A binder to this site on the PTS system IIB component of the Gat family has to satisfy two kinds of chemistry at once. Loops rich in small and polar residues expose backbone groups and hydroxyls, which need hydrogen-bond partners once water is displaced, while the surface beside them presents aliphatic side chains. The binder considered here is a helical minibinder of 87 residues.

Target sequence: MKRIVVSCGAGIATSTVAIQKLKTAFEKRGVLNQISFTQCTVAELPTKAQGHDLVVTTAQTSYKMDIPVISGLPFITGIGVDKVVDDIVAKLGL

Starting binder sequence: SFESKEEREFARLFREFLEGLEKGDPSSQEAIFNAELRVYELKERGKVNLLRRVIRRLLPKLSPFEIDTLIWEMAVNGEYFRRKRNQ

Here is the predicted structure of the unmutated complex.
Amino acid sequence: MKRIVVSCGAGIATSTVAIQKLKTAFEKRGVLNQISFTQCTVAELPTKAQGHDLVVTTAQTSYKMDIPVISGLPFITGIGVDKVVDDIVAKLGL
Amino acid sequence: SFESKEEREFARLFREFLEGLEKGDPSSQEAIFNAELRVYELKERGKVNLLRRVIRRLLPKLSPFEIDTLIWEMAVNGEYFRRKRNQ
């Protein structure tokens, strides 16, 4: 089970949108059943990212993390979604 | 086309922002920074309608809610970048 933490600077509604788009994209690729999601605020990221495999965030932060950090802005704009999802799948080894 | 110089300049920055998101590599960080900082500055000046007009034109598939969400997310990042430069 691969664990993704999703965080957005403007609030939980934004991360909910991003998660829904991620779920749709993972289902299309047949990997959704291998993935779980956690939502958190940007301030919670250093703590909540512990034990996760990847971070998706809309925020620009200086936090240093042991795991890959991927921009969530494509899920808001609709631009570059397939490319970022393919990158996530590759980084998770799926 | 855009009516004002301010709208045209933001549209240029926003197009570069979108190209940066599509590329997704480190070379795109300046384009992302510039657009997000400008959104913050324009929002602080009360120019939210300008931001909405340009974004609606360039991303016509977004709903009004999605446009406002994007403005808010970009402004939060723009504020962060401004604070970092002042430190």
């Amino acid at each position: 089970m691969k664990r993704i933490v999703v965080s957005c600077g403007a609030g939980i509604a934004t991360s909910t949108v991003a998660i829904q788009k991620l779920k749709t994209a993972f289902e299309k690729r047949g990997v959704l059943n291998q993935i779980s999601f956690t939502q958190c605020t940007v301030a919670e990221l250093p703590t909540k990212a512990q034990g996760h495999d990847l971070v998706v965030t809309t925020a620009q932060t200086s936090y240093k993390m042991d795991i890959p950090v991927i921009s969530g802005l494509p899920f808001i704009t609709g631009i570059g979604v397939d490319k970022v999802v393919d990158d996530i799948v590759a980084k998770l080894g799926l | 086309s855009f009516e004002s110089k301010e709208e045209r300049e933001f549209a240029r920055l926003f197009r570069e922002f979108l190209e940066g998101l599509e590329k997704g590599d480190p070379s795109s960080q300046e384009a992302i920074f510039n657009a997000e900082l400008r959104v913050y500055e324009l929002k602080e000046r009360g120019k939210v309608n300008l931001l909405r007009r340009v974004i609606r034109r360039l991303l016509p598939k977004l709903s009004p809610f999605e446009i406002d969400t994007l403005i808010w997310e970009m402004a939060v990042n723009g504020e962060y970048f401004r604070r970092k430069r002042n430190q």

All structures are computed, and whether a swap strengthens or weakens binding is likewise a prediction that no experiment has checked.

In the starting model, binder F17, L18 and L21 in helix 1, L59 in a loop and L70 in helix 4 cover a patch formed by target L73, I76, T77 and I79. Elsewhere along helix 4, binder T69, W72, E73 and V76 face target G9, A10 and T14, with E73 also reaching target T58. Binder N77, Y80 and F81 meet the target loop that runs from T58 to S62. Each candidate is made from the running best and compared with it, and every swap is in the binder.

The E36F candidate, altered in helix 2, is about level with the starting design as a predicted binder. The glutamate only grazes target L73, whereas the phenylalanine rests against it. Binder F17 meanwhile loses its own packing on that leucine, and binder E22 gains contact with target I79. One aromatic ring may simply be replacing another on the same target side chain, for little net benefit. The starting design remains the running best.

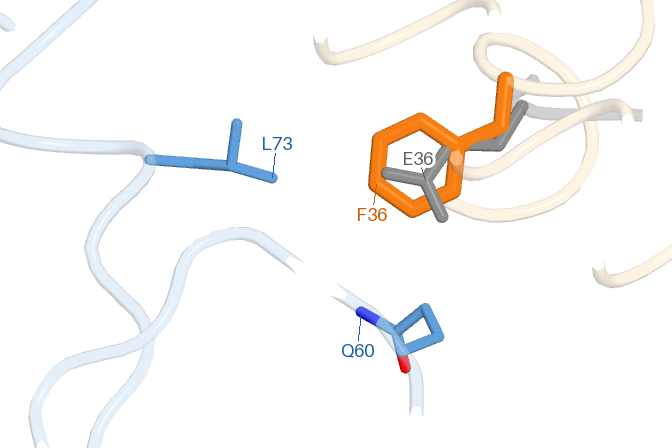
The E36F swap beside target Q60 and L73, with the old side chain in gray, the new one in orange and target residues in blue. Only one of the repeated predictions is pictured each time, with dashes for its possible hydrogen bonds; the text goes by what most predictions agree on, which may be fewer bonds.

Combining a loop swap with one in helix 4, L62W/Y80S gives a far poorer predicted binder. Beforehand, binder L62 lies at the fringe of target I76 and T77, and binder Y80 packs against target Q60 and hydrogen-bonds to target S62. The candidate cannot be placed reliably on the target, so its new contacts are unknown. Tryptophan may be too bulky for the loop position, and serine may be too short to do the work of tyrosine, but the two effects cannot be separated. Neither swap is kept.

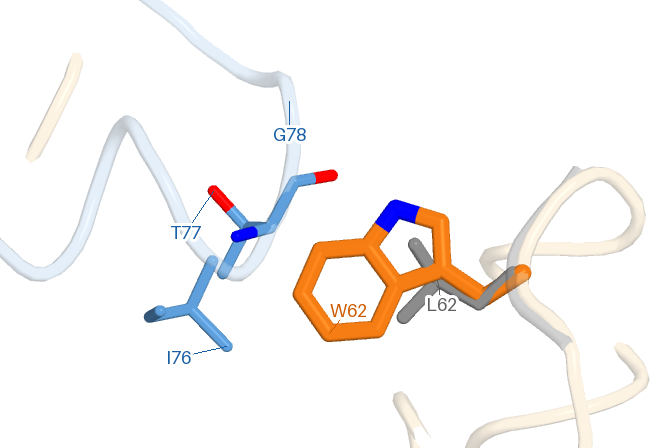
The L62W swap, with the variant laid onto the earlier design's pose, near target I76, T77 and G78.

With E36Q in helix 2, the candidate is a better predicted binder. Glutamine, like the glutamate it replaces, makes only marginal contact with target L73, so the contacts do not explain the gain. Removing a charge near a nonpolar surface could help, although phenylalanine also removes it and brings no benefit, so size or polarity would have to matter as well. E36Q is carried forward.

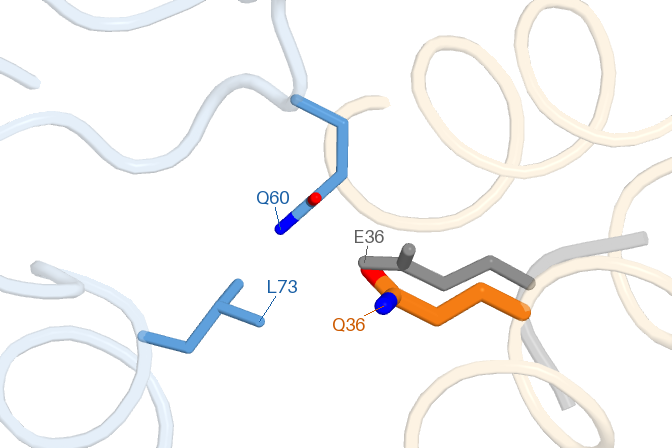
The E36Q swap with target Q60 and L73.

W72D, in helix 4, yields a better predicted binder. The tryptophan lies against target A10, which the aspartate scarcely reaches. Binder V76 now packs against that alanine, while binder E73 loses its packing on target T58. The large indole thus appears dispensable, and its removal may let the helix settle differently against the target loop, though an effect of the added charge is also possible. The running best now carries E36Q/W72D.

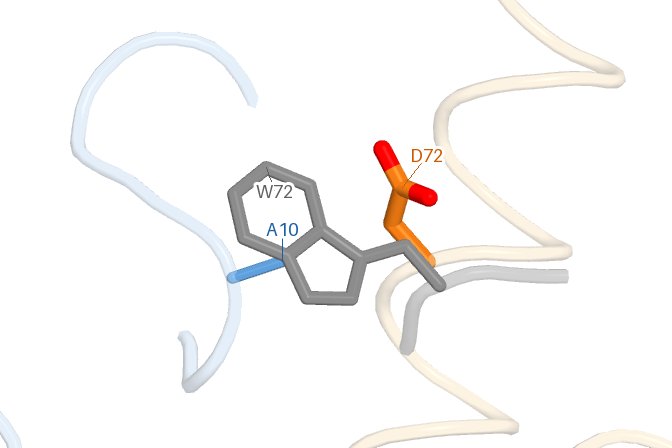
The W72D swap next to target A10.

The helix 4 pair T69I/F81V produces a better predicted binder. Threonine at binder position 69 contacts target T14, and isoleucine extends that packing to target A13. At binder position 81, valine gives up the phenylalanine's contact with target Q60, which binder F33 takes up from helix 2. Binder E73 regains its packing on target T58 but loses a hydrogen bond to target T14. A larger aliphatic side chain plausibly suits the methyl groups of target A13 and T14, although this candidate alone cannot assign the gain to either swap. Both join the running best.

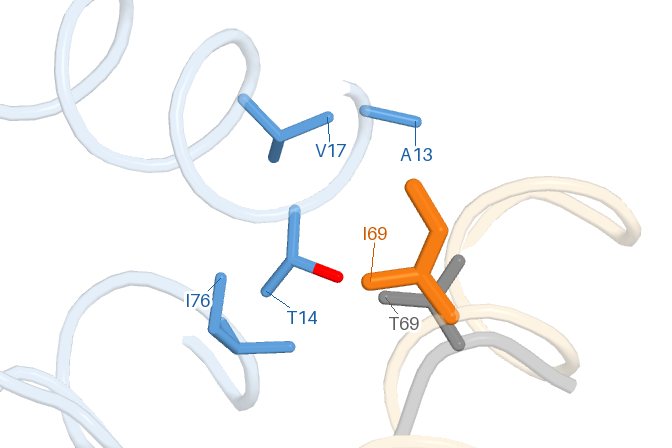
The T69I swap among target A13, T14, V17 and I76.

The I69E candidate is a poorer predicted binder. Glutamate forms a hydrogen bond to target T14 in place of the isoleucine's packing on target A13 and T14. Among other shifts, binder Y80 gains a hydrogen bond to the backbone of target S62, and the salt bridge that binder E66 makes with target K21 in the running best disappears. The new polar contacts apparently do not repay the lost packing and the cost of partly desolvating a carboxylate. Isoleucine stays.

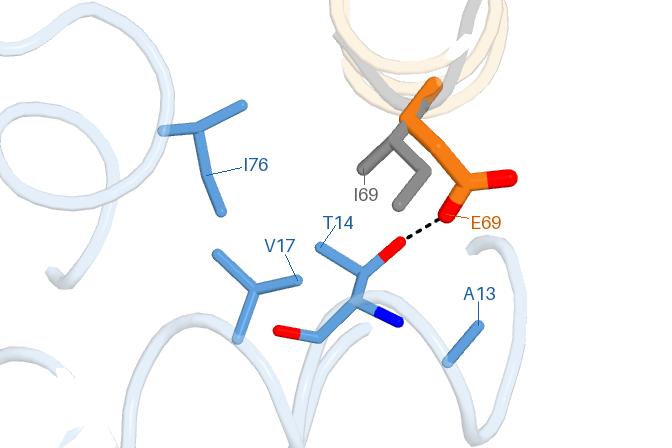
The I69E swap facing target A13, T14, V17 and I76.

F33S/E73H, which alters helices 2 and 4, makes a much poorer predicted binder. In the running best, binder E73 nestles among target C8, G9, A10, T14 and T58, hydrogen-bonding to the backbone of G9 and A10 and to T58. Histidine fills much of the same space and keeps the bonds to target A10 and T58, but loses the one to G9. Serine at binder position 33 retains little of the phenylalanine's contact with target Q60, and the salt bridge to target K21 is also lost. An imidazole probably cannot engage the loop backbone as a carboxylate does, but either swap could contribute to the decline. Both are discarded.

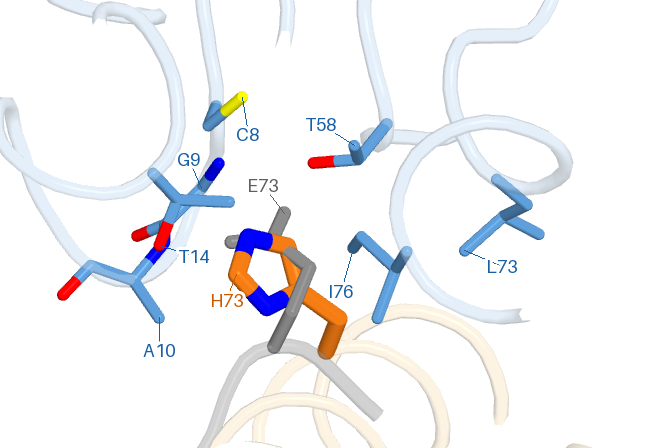
The E73H swap amid target C8, G9, A10, T14 and T58.

A candidate carrying N77V in helix 4 is a poorer predicted binder. The asparagine hydrogen-bonds to the backbone of target T58 and Q60 and packs against target A59 and Q60. Valine has no polar side-chain atoms and only brushes this loop. Binder E73 recovers its hydrogen bond to target T14, which seems insufficient to offset the loss of the amide. The running best keeps N77.

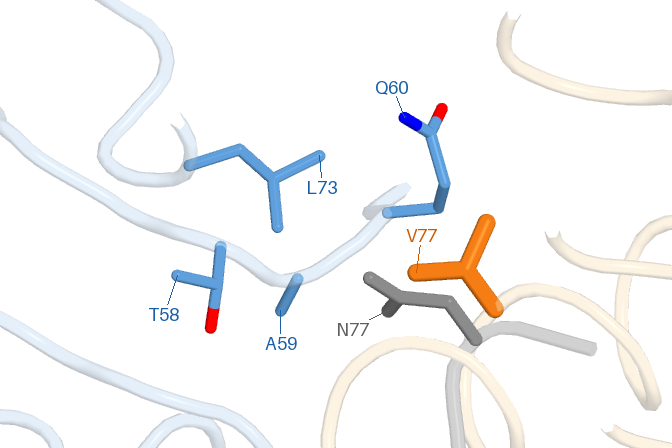
The N77V swap beside target T58, A59, Q60 and L73.

I69A results in a poorer predicted binder. Where isoleucine spans target A13 and T14, alanine makes only a glancing contact with T14. No other contact changes, which supports the inference that the isoleucine's nonpolar bulk is useful in itself. The swap is not retained.

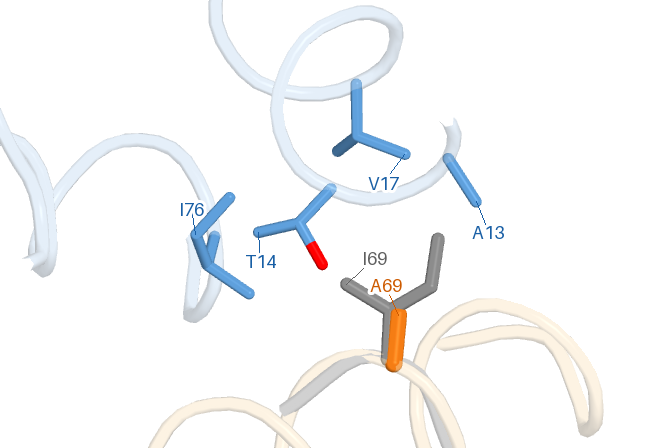
The I69A swap with target A13, T14, V17 and I76.

The double swap I69A/V76A also gives a poorer predicted binder than the running best. Alanine at binder position 69 again falls short of the target helix. Two turns farther along helix 4, the valine's packing on target G9 and A10 vanishes, and binder E73 no longer packs against target G9. Because I69A is unfavorable alone, the separate cost of V76A remains uncertain. Both original residues stay.

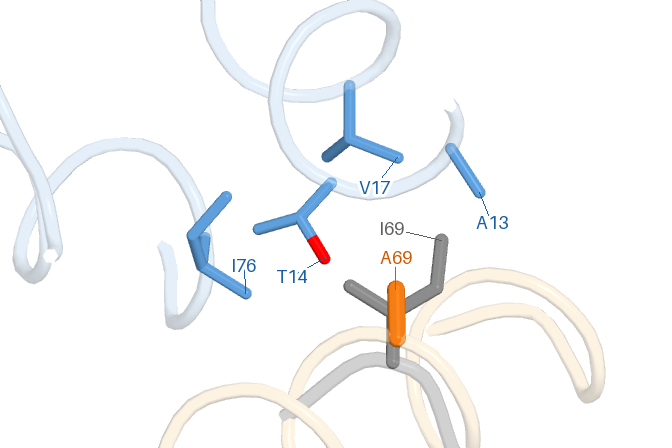
The I69A swap of the I69A/V76A candidate, near target A13, T14, V17 and I76.

With E73G, the design becomes a far poorer predicted binder. Glycine leaves only a faint contact with target A10, and the hydrogen bonds to target T58 and to the backbone of target G9 and A10 are gone. Binder L21 gains packing on target P74, while binder E66 loses its salt bridge. Consecutive backbone NH groups often form a good site for an anion, so the likely cause is the removal of the carboxylate, perhaps compounded by glycine's tendency to loosen a helix. The glutamate is kept.

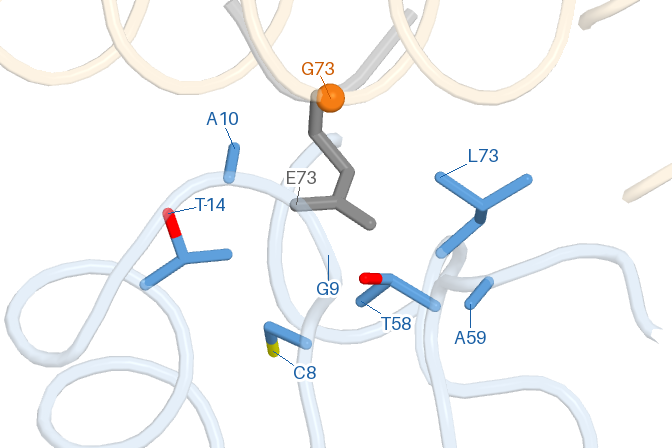
The E73G swap surrounded by target C8, G9, A10, T14 and T58.

E66S, in helix 4, leads to a poorer predicted binder. The glutamate pairs with target K21, whereas the short, neutral serine merely skims target I76. Several neighbors readjust: binder L62 gains packing on target T77 as binder F17 loses it, and binder I69 reaches target I76. The result suggests that a negative charge within reach of the lysine is worth more than these rearrangements return. The running best is unchanged.

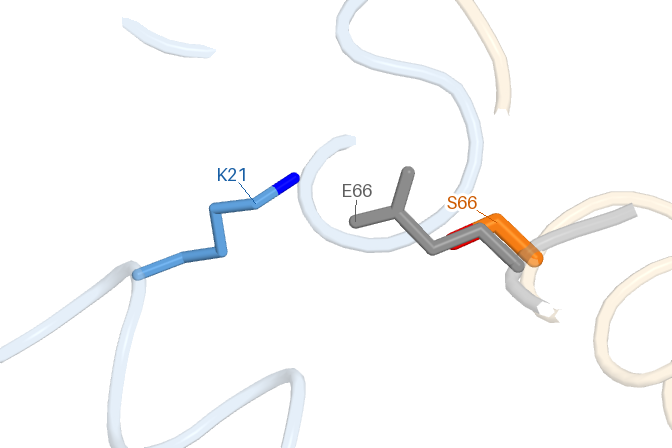
The E66S swap and target K21.

The helix 2 swap Q29T leaves the design a comparable predicted binder. The glutamine is only just in contact with target Q60, and threonine has no persistent contact with the target. Binder F17 also loses its packing on target T77, without evident cost. Binder position 29 seems peripheral to the interface, and the swap is not adopted.

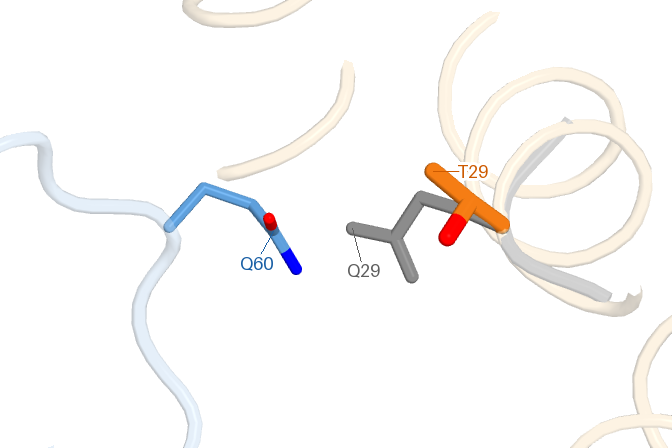
The Q29T swap near target Q60.

K23W/Y80R, in helices 1 and 4, is a poorer predicted binder. Binder position 23 hydrogen-bonds to target K83 through its own backbone, and that bond survives the change of side chain. At binder position 80, the tyrosine's packing on target Q60 and T61 gives way to a hydrogen bond from arginine to the backbone of Q60. Binder L21 gains contact with target P74. Loss of the aromatic packing is the more visible explanation, but an effect of the tryptophan cannot be excluded. Neither swap is carried forward.

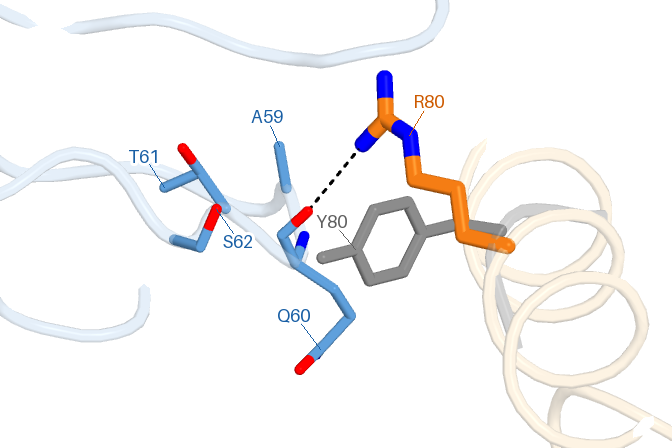
The Y80R swap alongside target A59, Q60, T61 and S62.

The I69H candidate is a much poorer predicted binder. Histidine makes little contact with target A13 and T14, where isoleucine packs. The binder also loses the salt bridge to target K21, the hydrogen bond to target K83 and the packing of its V76 on target A10, although its L21 gains contact with target P74 and its E73 a hydrogen bond to target T14. A rigid, polar ring may fit this spot badly enough to shift the wider interface, which would explain a larger penalty than that of alanine or glutamate. Isoleucine is retained.

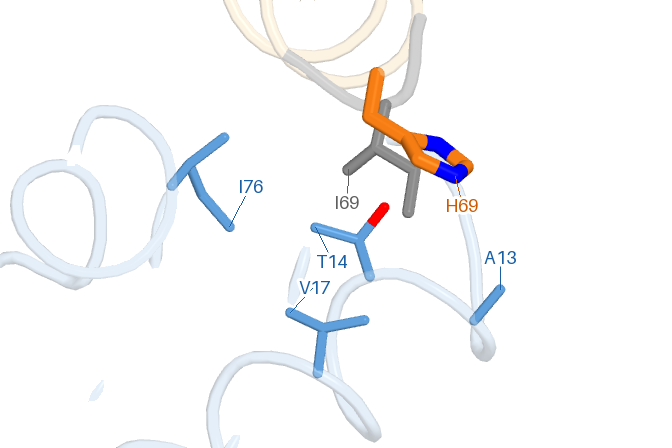
The I69H swap opposite target A13, T14, V17 and I76.

E73T gives a poorer predicted binder. Threonine lies at the edge of contact with target A10, T14, T58 and L73 and makes none of the glutamate's hydrogen bonds. Together with the glycine and histidine candidates, this suggests that the site favors both the reach and the carboxylate of glutamate. The penalty is smaller than with glycine, possibly because threonine still occupies some of the space. The swap is dropped.

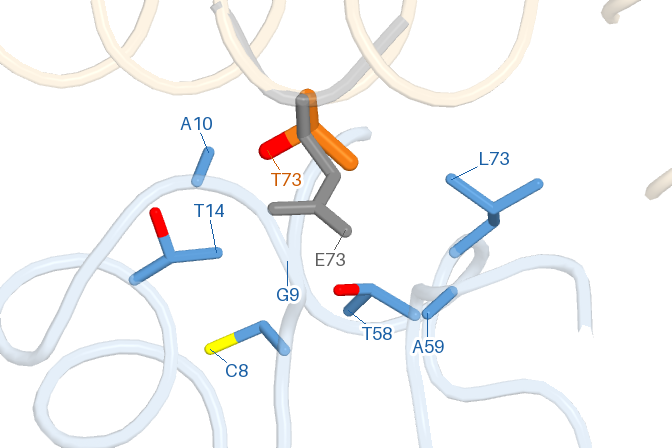
The E73T swap among target C8, G9, A10, T14, T58 and L73.

The loop swap L59T makes the design a poorer predicted binder. Leucine packs against target T77 and I79, while threonine holds no lasting contact with the target. Binder L62 gains packing on target T77, but this apparently does not compensate. A shorter, more polar side chain probably covers this largely nonpolar patch less well. Leucine stays.

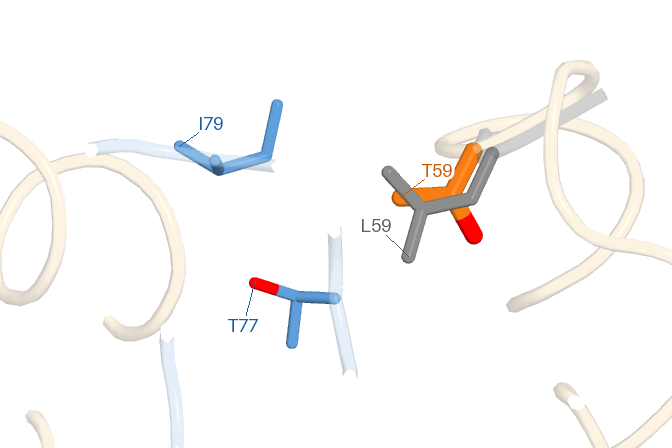
The L59T swap beside target T77 and I79.

The best design overall carries E36Q/T69I/W72D/F81V. It is a far better predicted binder than the starting design, and its interface is modelled with confidence.

Final binder sequence: SFESKEEREFARLFREFLEGLEKGDPSSQEAIFNAQLRVYELKERGKVNLLRRVIRRLLPKLSPFEIDILIDEMAVNGEYVRRKRNQ

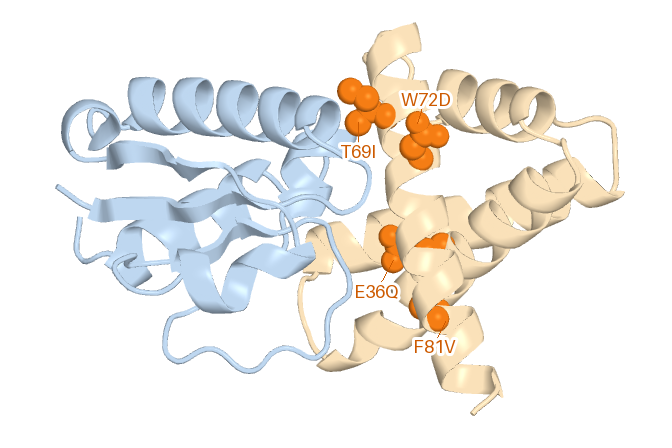
The whole final complex, with the target in pale blue, the binder in pale orange and the side chains that differ from the start as orange spheres.

The predictions favor a binder whose helix 4 combines well-placed polar groups with compact nonpolar ones. At its center is glutamate at binder position 73, which engages target T58 and the backbone of target G9 and A10. Asparagine at binder position 77 pairs with the backbone of target T58 and Q60, and glutamate at binder position 66 meets target K21. Binder position 69 does best with isoleucine against target A13 and T14, and binder V76 rests on target G9 and A10.

Beside this helix, the predictions favor leucine at binder position 59 on target T77 and I79. Binder F17, L18, L21 and L70 complete the nonpolar cover in the model, though none is varied here. The aromatic rings of binder F33 and Y80 both lie against target Q60 and appear worth keeping, on the evidence of paired swaps only. Glutamine is preferred to glutamate at binder position 36 and aspartate to tryptophan at position 72, and position 81 can do without its ring when isoleucine occupies position 69. The predictions disfavor shortening the glutamates at binder positions 66 and 73, removing the amide at 77, putting a small polar residue at 59, and placing a very small, acidic or polar aromatic side chain at 69.